User: The target is the HTH-type transcriptional regulator SutR from Hominicoprocola fusiformis.

Target sequence: MKTAEIQPLLEDGGKVRNYSLFPDNENRRFAVYYLELEEGSYWESEPHLRGTTEFITIFTGKIEILADGQSFIVEKGESIRFRADTIHSYKNIGNETAILHMILFNP

Starting minibinder sequence: NEPKYVLKLVVTPLNEDGDVLRVTFYLKDIDNPSDDLSDWESYEFEVIKPPGVSAEEVALALGLIFLAALDIDPDEVEIYIEEQ

Predicted complex (target, then binder):
Amino acid sequence: MKTAEIQPLLEDGGKVRNYSLFPDNENRRFAVYYLELEEGSYWESEPHLRGTTEFITIFTGKIEILADGQSFIVEKGESIRFRADTIHSYKNIGNETAILHMILFNP
Amino acid sequence: NEPKYVLKLVVTPLNEDGDVLRVTFYLKDIDNPSDDLSDWESYEFEVIKPPGVSAEEVALALGLIFLAALDIDPDEVEIYIEEQ
């Protein structure tokens, strides 16, 4: 299976692409998503299940994350953890397409 | 720190380009004498590997996040990575 064969969920007119290989496994405590965010793109995510923690690992680019009234700036080689059971957003504030893993951990 | 856990990361490329990986985490308490991985707690999932990083680098990064999510100190874990 090639990455080009995976249909992403699209946001911001297709500038934000969220890839999930097997999206229907509802019993996962730990889920990993691959995201591409084009320069200047923005995505506001709905809250996840109560108590869900989210980790973001940036492989390319620079992302501003707003969560629970706080701003986090994450760059290449950095990872952060935040609570994802509230509305939160991702904005590419860099000058290239950002590539990242989004990891959801459900208690 | 004395180890309290063993974490084994098994990584398998699922496509010819090596950019889709199966990653399996096997975790046991250090006091568990079994070397049979079917006796360990395990989690398996498929991930897309970003360009410019190795499968080992991705697996380790995910393994460290897995430990952090469980509030396990990586200094208390023996970590092994096997690429298949």

Reply: All structures and binding outcomes here are model predictions, not measurements.

User: True or false: relative to the starting binder, V47I+P50E is predicted to favor binding.

Reply: False; it is predicted to disfavor binding strongly. Binder V47 originally rests on target V32, and binder P50 on target Y34 and F59. The variant has no reliable pose. A charge beside those aromatic rings may be costly, though V47I could also contribute. The starting design remains the incumbent, the best so far.

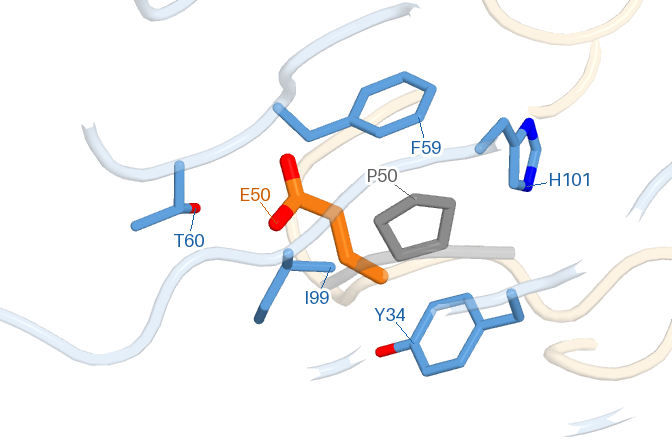
P50E overlaid on the earlier pose near target Y34 and F59, with the old side chain gray, the new one orange and target residues blue. The close-ups each come from a single predicted structure, whose polar contacts are dashed; the text counts only contacts that most of the models share.

User: Can the V47D+L62F variant out-bind the incumbent in the model?

Reply: No, it is predicted to fall far short. Binder V47 and L62 both touch target V32, and L62 also reaches target I103. The model cannot place the variant confidently. Aspartate may be burying a charge, or phenylalanine crowding this hydrophobic patch.

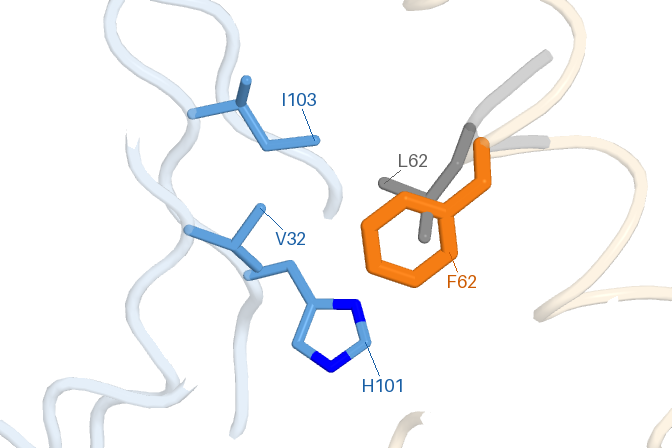
L62F with target V32, H101 and I103.

User: If I65V+A68S goes into the binder, is the modelled complex more or less stable?

Reply: More stable, by prediction, and this variant becomes the incumbent. Binder V65 keeps isoleucine's contacts with target F55 and I103 but gives up F30. Binder S68 retains alanine's contact with target F55 and backbone hydrogen bond to R81, and adds a side-chain bond to that arginine. The new bond may help, but neither mutation is tested alone, and contacts shift elsewhere too.

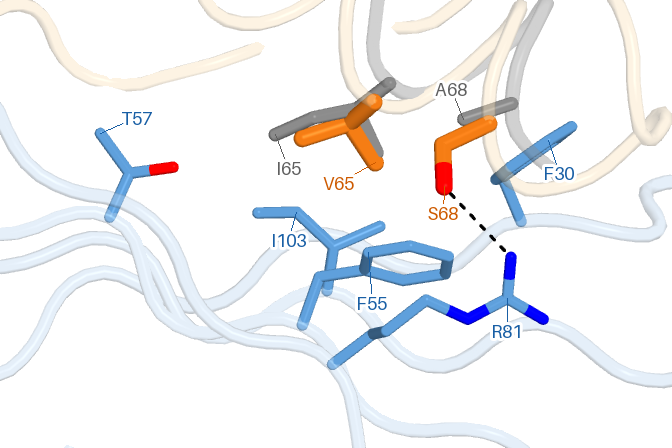
I65V+A68S with target F30, F55, I103 and R81.

User: True or false: F45Y+V65F+F66M is predicted to improve on the incumbent's binding.

Reply: False; predicted binding is much weaker. Binder Y45 keeps target V32, adds R28 and F30, and hydrogen-bonds to the F30 backbone. Binder F65 reaches beyond target F55 and I103 to T57 and S79, while binder M66 stays on target F30. These extra contacts do not explain the loss, though a ring at 65 may be too bulky.

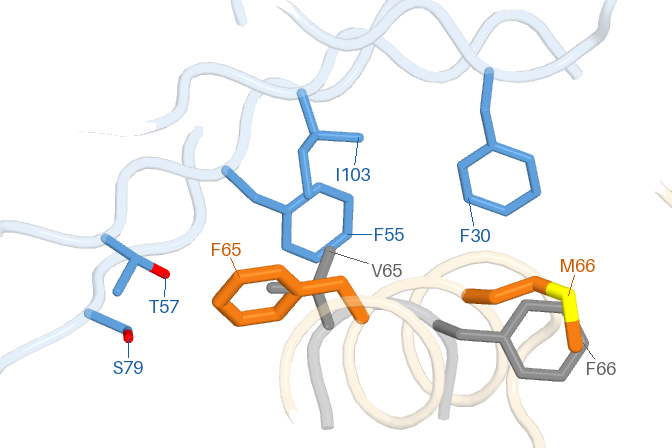
V65F+F66M with target F30, F55, T57, S79 and I103.

User: Can I48R+V65A+L70E beat the incumbent's predicted affinity?

Reply: No, it falls far below in the model, with no dependable pose. In the incumbent, binder I48 nestles against target I6, L21 and Y34, and its backbone bonds to target H101. Arginine plausibly suits that greasy site poorly. Alanine also shortens binder V65, while binder L70 has no stable contact to lose.

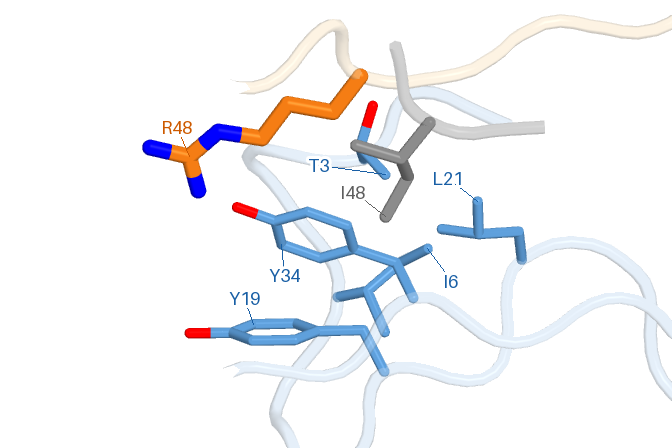
I48R with target I6, L21 and Y34.

User: With V20M+V65A, is the modelled complex more or less stable?

Reply: Less stable, the model predicts. Binder M20 extends valine's contact with target M1 to K2, T3, I6 and L21. However, binder A65 loses target I103, and binder A69 slips off target F55. Thinner packing along the helix may outweigh the gain at 20.

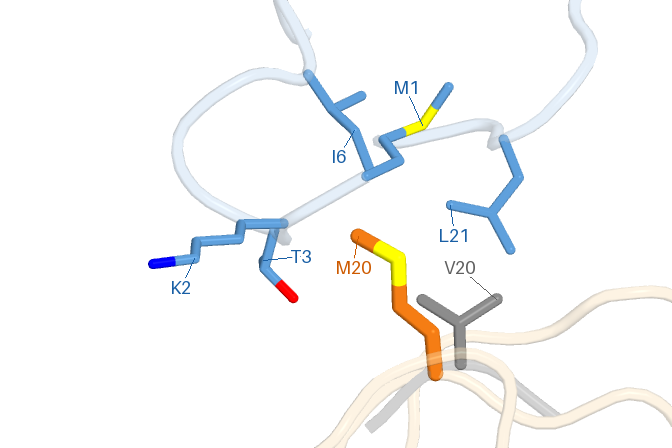
V20M with target M1, K2, T3, I6 and L21.

User: True or false: Y43Q+V65W should favor binding in the model.

Reply: False; it is expected to weaken binding greatly. Binder Q43 touches target F30, as tyrosine does. Binder W65 adds target F30 to F55 and I103, but binder L62 loses target V32 and I103. This suggests that the large ring pushes its neighbor off the surface.

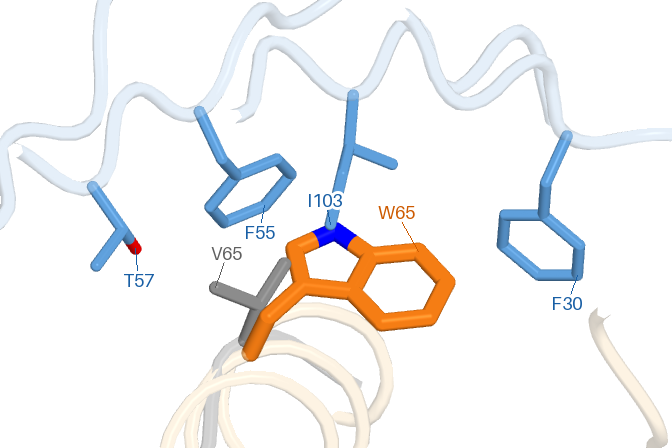
V65W with target F30, F55, T57 and I103.

User: Can the V65Q+A69F variant out-bind the incumbent computationally?

Reply: No, its predicted binding is far poorer. Binder Q65 trades target I103 for hydrogen bonds to T57 and S79. Binder F69 keeps target F55 and F105 but exchanges F30 for T53. The polar bonds may not repay the lost hydrophobic packing, or the ring may fit badly where alanine sits.

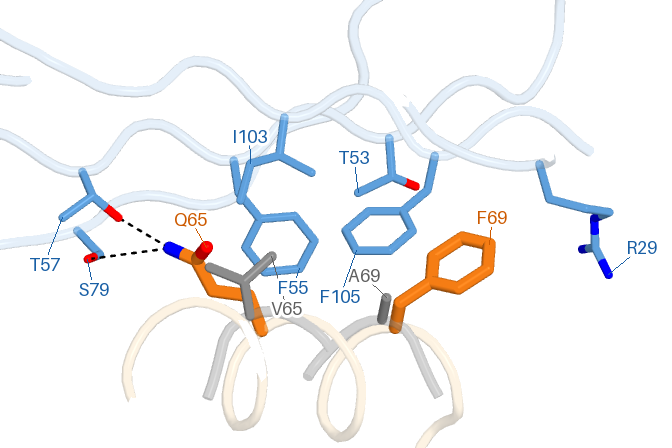
V65Q+A69F with target T53, F55, T57, S79, I103 and F105.

User: Does V53I+L70N make the modelled complex more or less stable?

Reply: Less stable, according to the prediction. Binder residue 53 leans on target F59 either way, and neither leucine nor asparagine at binder position 70 holds a lasting contact. The contacts leave this result unexplained.

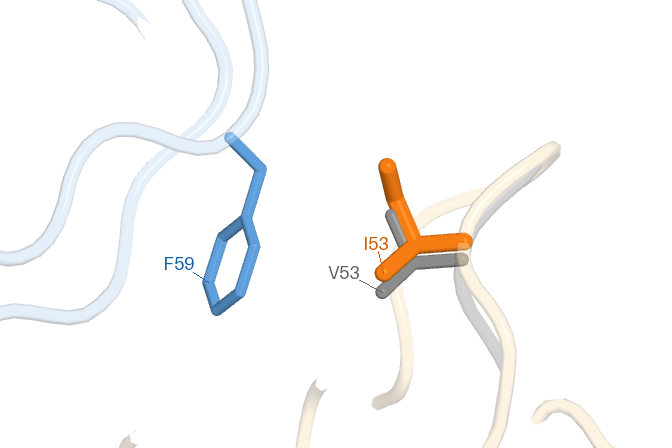
V53I with target F59.

User: True or false: N15V+I48E+F66A is expected to strengthen binding.

Reply: False; computed binding is much worse, and the binder docks differently. Binder V15 loses asparagine's hydrogen bond to the target M1 backbone, and binder A66 loses target F30. Binder E48 leaves the I6, L21 and Y34 site on the target for a salt bridge with R81. Losing hydrophobic anchors probably undermines the original pose.

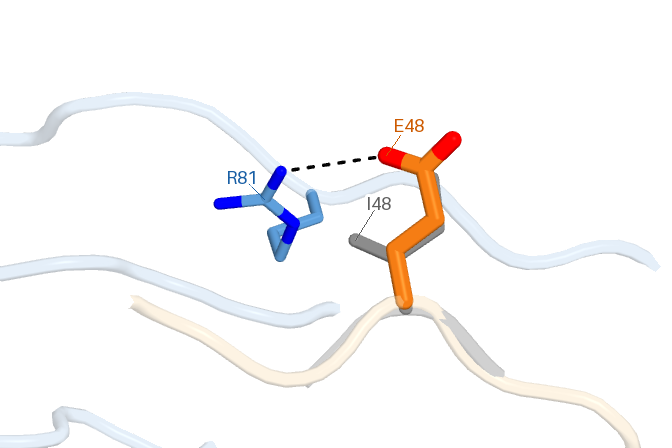
I48E with target R81, the old binder overlaid on the new pose.

User: Can P51A+L62Q outdo the incumbent in predicted binding?

Reply: No, it is predicted to fall short. Binder A51 loses proline's contact with target I99. Binder Q62 replaces leucine's packing against target V32 and I103 with a hydrogen bond to H101, apparently too little compensation for the lost nonpolar contacts.

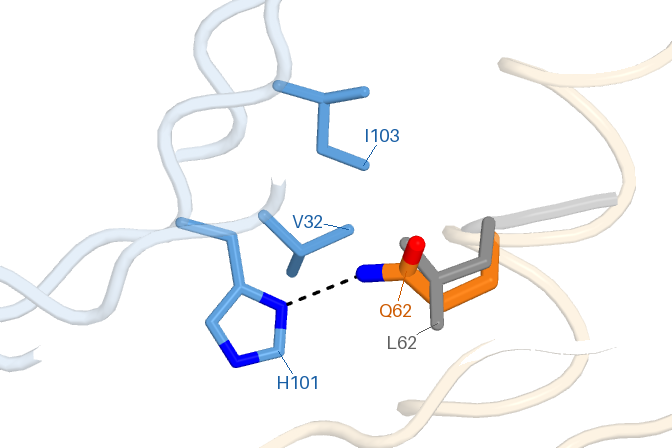
L62Q with target V32, H101 and I103.

User: If the binder takes E44Q+I48L+P50R, is the modelled complex more or less stable?

Reply: Much less stable in the prediction, and no convincing pose emerges. Binder E44 only grazes target R28, so suspicion falls on the others. Leucine reshapes the anchor at binder position 48, and arginine puts a long, charged chain where binder P50 meets target Y34, F59 and I99.

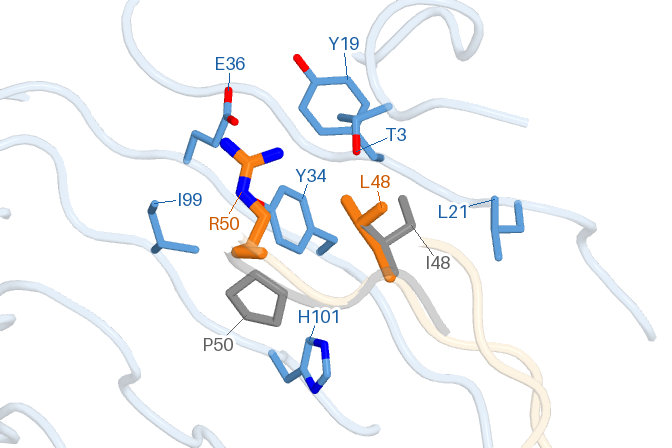
I48L+P50R overlaid on the earlier pose near target L21, Y34, I99 and H101.

User: True or false: D17A+V65T is predicted to favor binding over the incumbent.

Reply: False; predicted binding is essentially unaffected, so the incumbent stays. Binder residue 17 has no persistent contact before or after. Binder T65 keeps target F55 and I103, probably because threonine shares valine's size and branching, although binder S68 loses its touch on target F55.

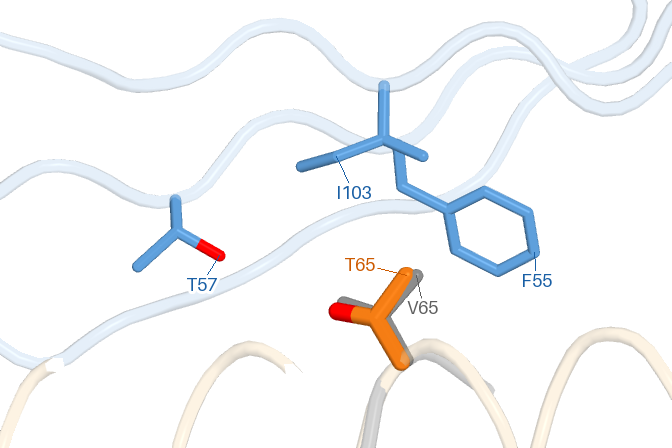
V65T with target F55, T57 and I103.

User: Can D17N+D19S+S68D out-bind the incumbent in the model?

Reply: No, the prediction is roughly a tie, and the mutations are not kept. Binder residues 17 and 19 make little or no contact in either form. Binder D68 turns serine's side-chain hydrogen bond with target R81 into a salt bridge, preserving the backbone bond and F55 contact. Either polar partner seems acceptable.

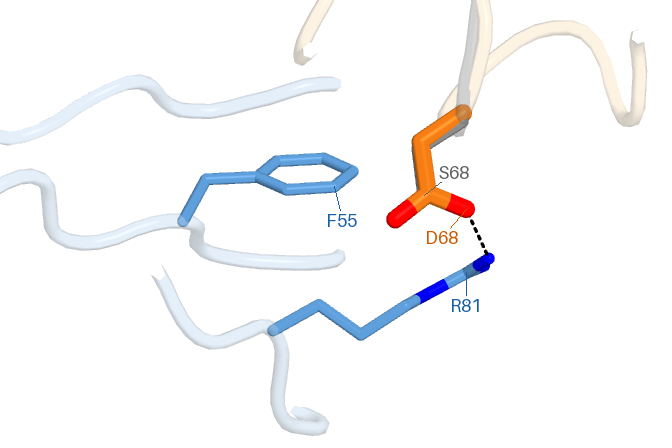
S68D with target F55 and R81.

User: With P50M+F66W, is the modelled complex more or less stable?

Reply: Far less stable, by prediction, and the pose is uncertain. Binder P50 normally fits against target Y34, F59 and I99, and binder F66 against target F30. Both replacements are hydrophobic, so the trouble may be their size or the loss of proline's loop rigidity.

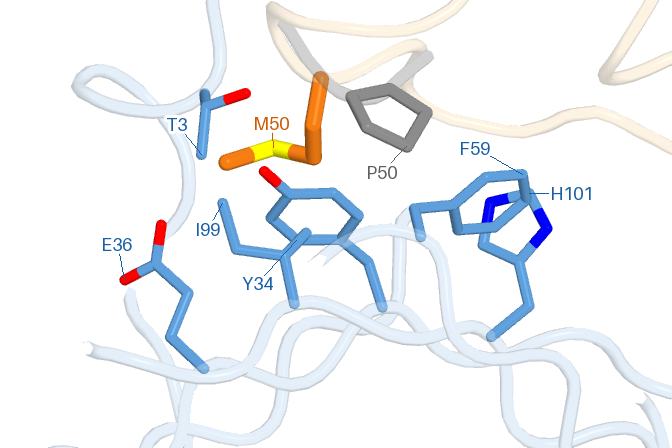
P50M overlaid on the earlier pose near target Y34, F59 and I99.

User: True or false: D19I+I48S should improve predicted binding.

Reply: False; it is predicted to harm binding severely, leaving no trustworthy pose. Binder D19 merely brushes target T3, so the likelier cause is binder S48, too small and polar to replace isoleucine against target I6, L21 and Y34.

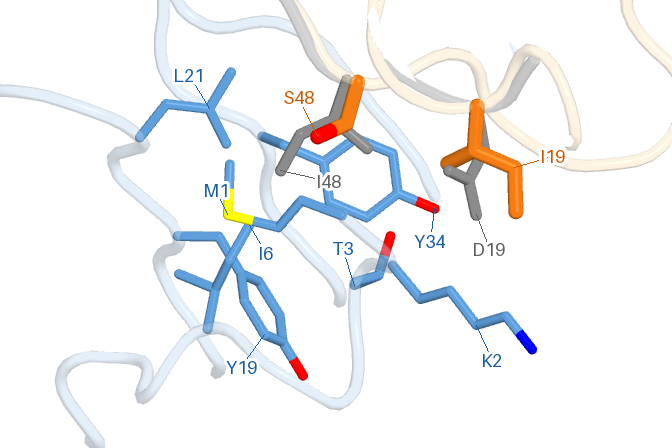
D19I+I48S overlaid on the earlier pose near target T3, I6, L21 and Y34.

User: Can F45L+A61R+L70F surpass the incumbent's predicted binding?

Reply: Yes, in the model it can, and it becomes the incumbent. Binder A61 scarcely reaches target T57, whereas arginine lies against T57 and G77 and hydrogen-bonds to S79 and the backbones of I58 and E78. Binder F70 gains target R29, F30 and F105, and binder L45 adds target F30 to V32. These gains seem to outweigh binder P51 losing target I99 and binder L62 losing target V32, but no single mutation can take the credit.

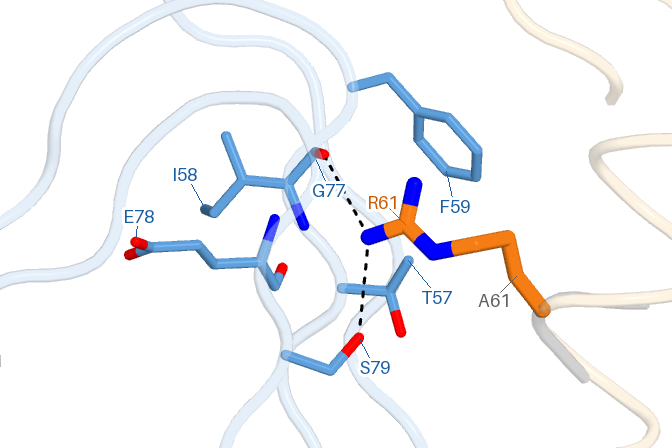
A61R with target T57, I58, G77, E78 and S79.

User: Which design is best overall?

Reply: The one carrying F45L+A61R+I65V+A68S+L70F. It is predicted to bind far better than the start, with a confidently modelled interface.

Final sequence: NEPKYVLKLVVTPLNEDGDVLRVTFYLKDIDNPSDDLSDWESYELEVIKPPGVSAEEVALRLGLVFLSAFDIDPDEVEIYIEEQ

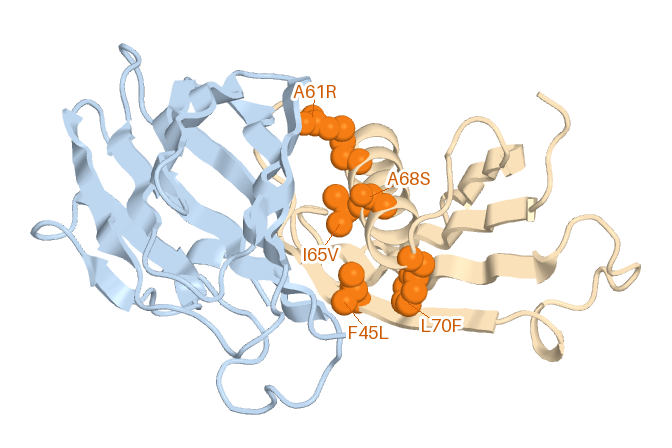
The final complex, with the target pale blue, the binder pale orange and side chains that differ from the start as orange spheres.

User: What does this target want from a binder?

Reply: The predictions favor closely fitted hydrophobic side chains with polar partners alongside, though every variant combines mutations, so each position's preference is an inference.

On the binder's strand and following loop, they favor V47 against target V32, P50 against target Y34, F59 and I99, and I48 against target I6, L21 and Y34, with its backbone bonded to H101. Every variant altering one of these positions fares far worse.

On the binder's helix, they favor L62 and a compact, branched valine or threonine at 65 over target I103, with 65 and a small A69 covering target F55. Binder L45, F66 and F70 surround target F30. For polar contacts, they favor binder R61 reaching target S79 and nearby backbone, and serine or aspartate at binder position 68 facing target R81.

The predictions argue against charges at binder positions 47, 48 and 50, aromatic rings or alanine at 65, and giving up hydrophobic packing at 62 or 65 for hydrogen bonds.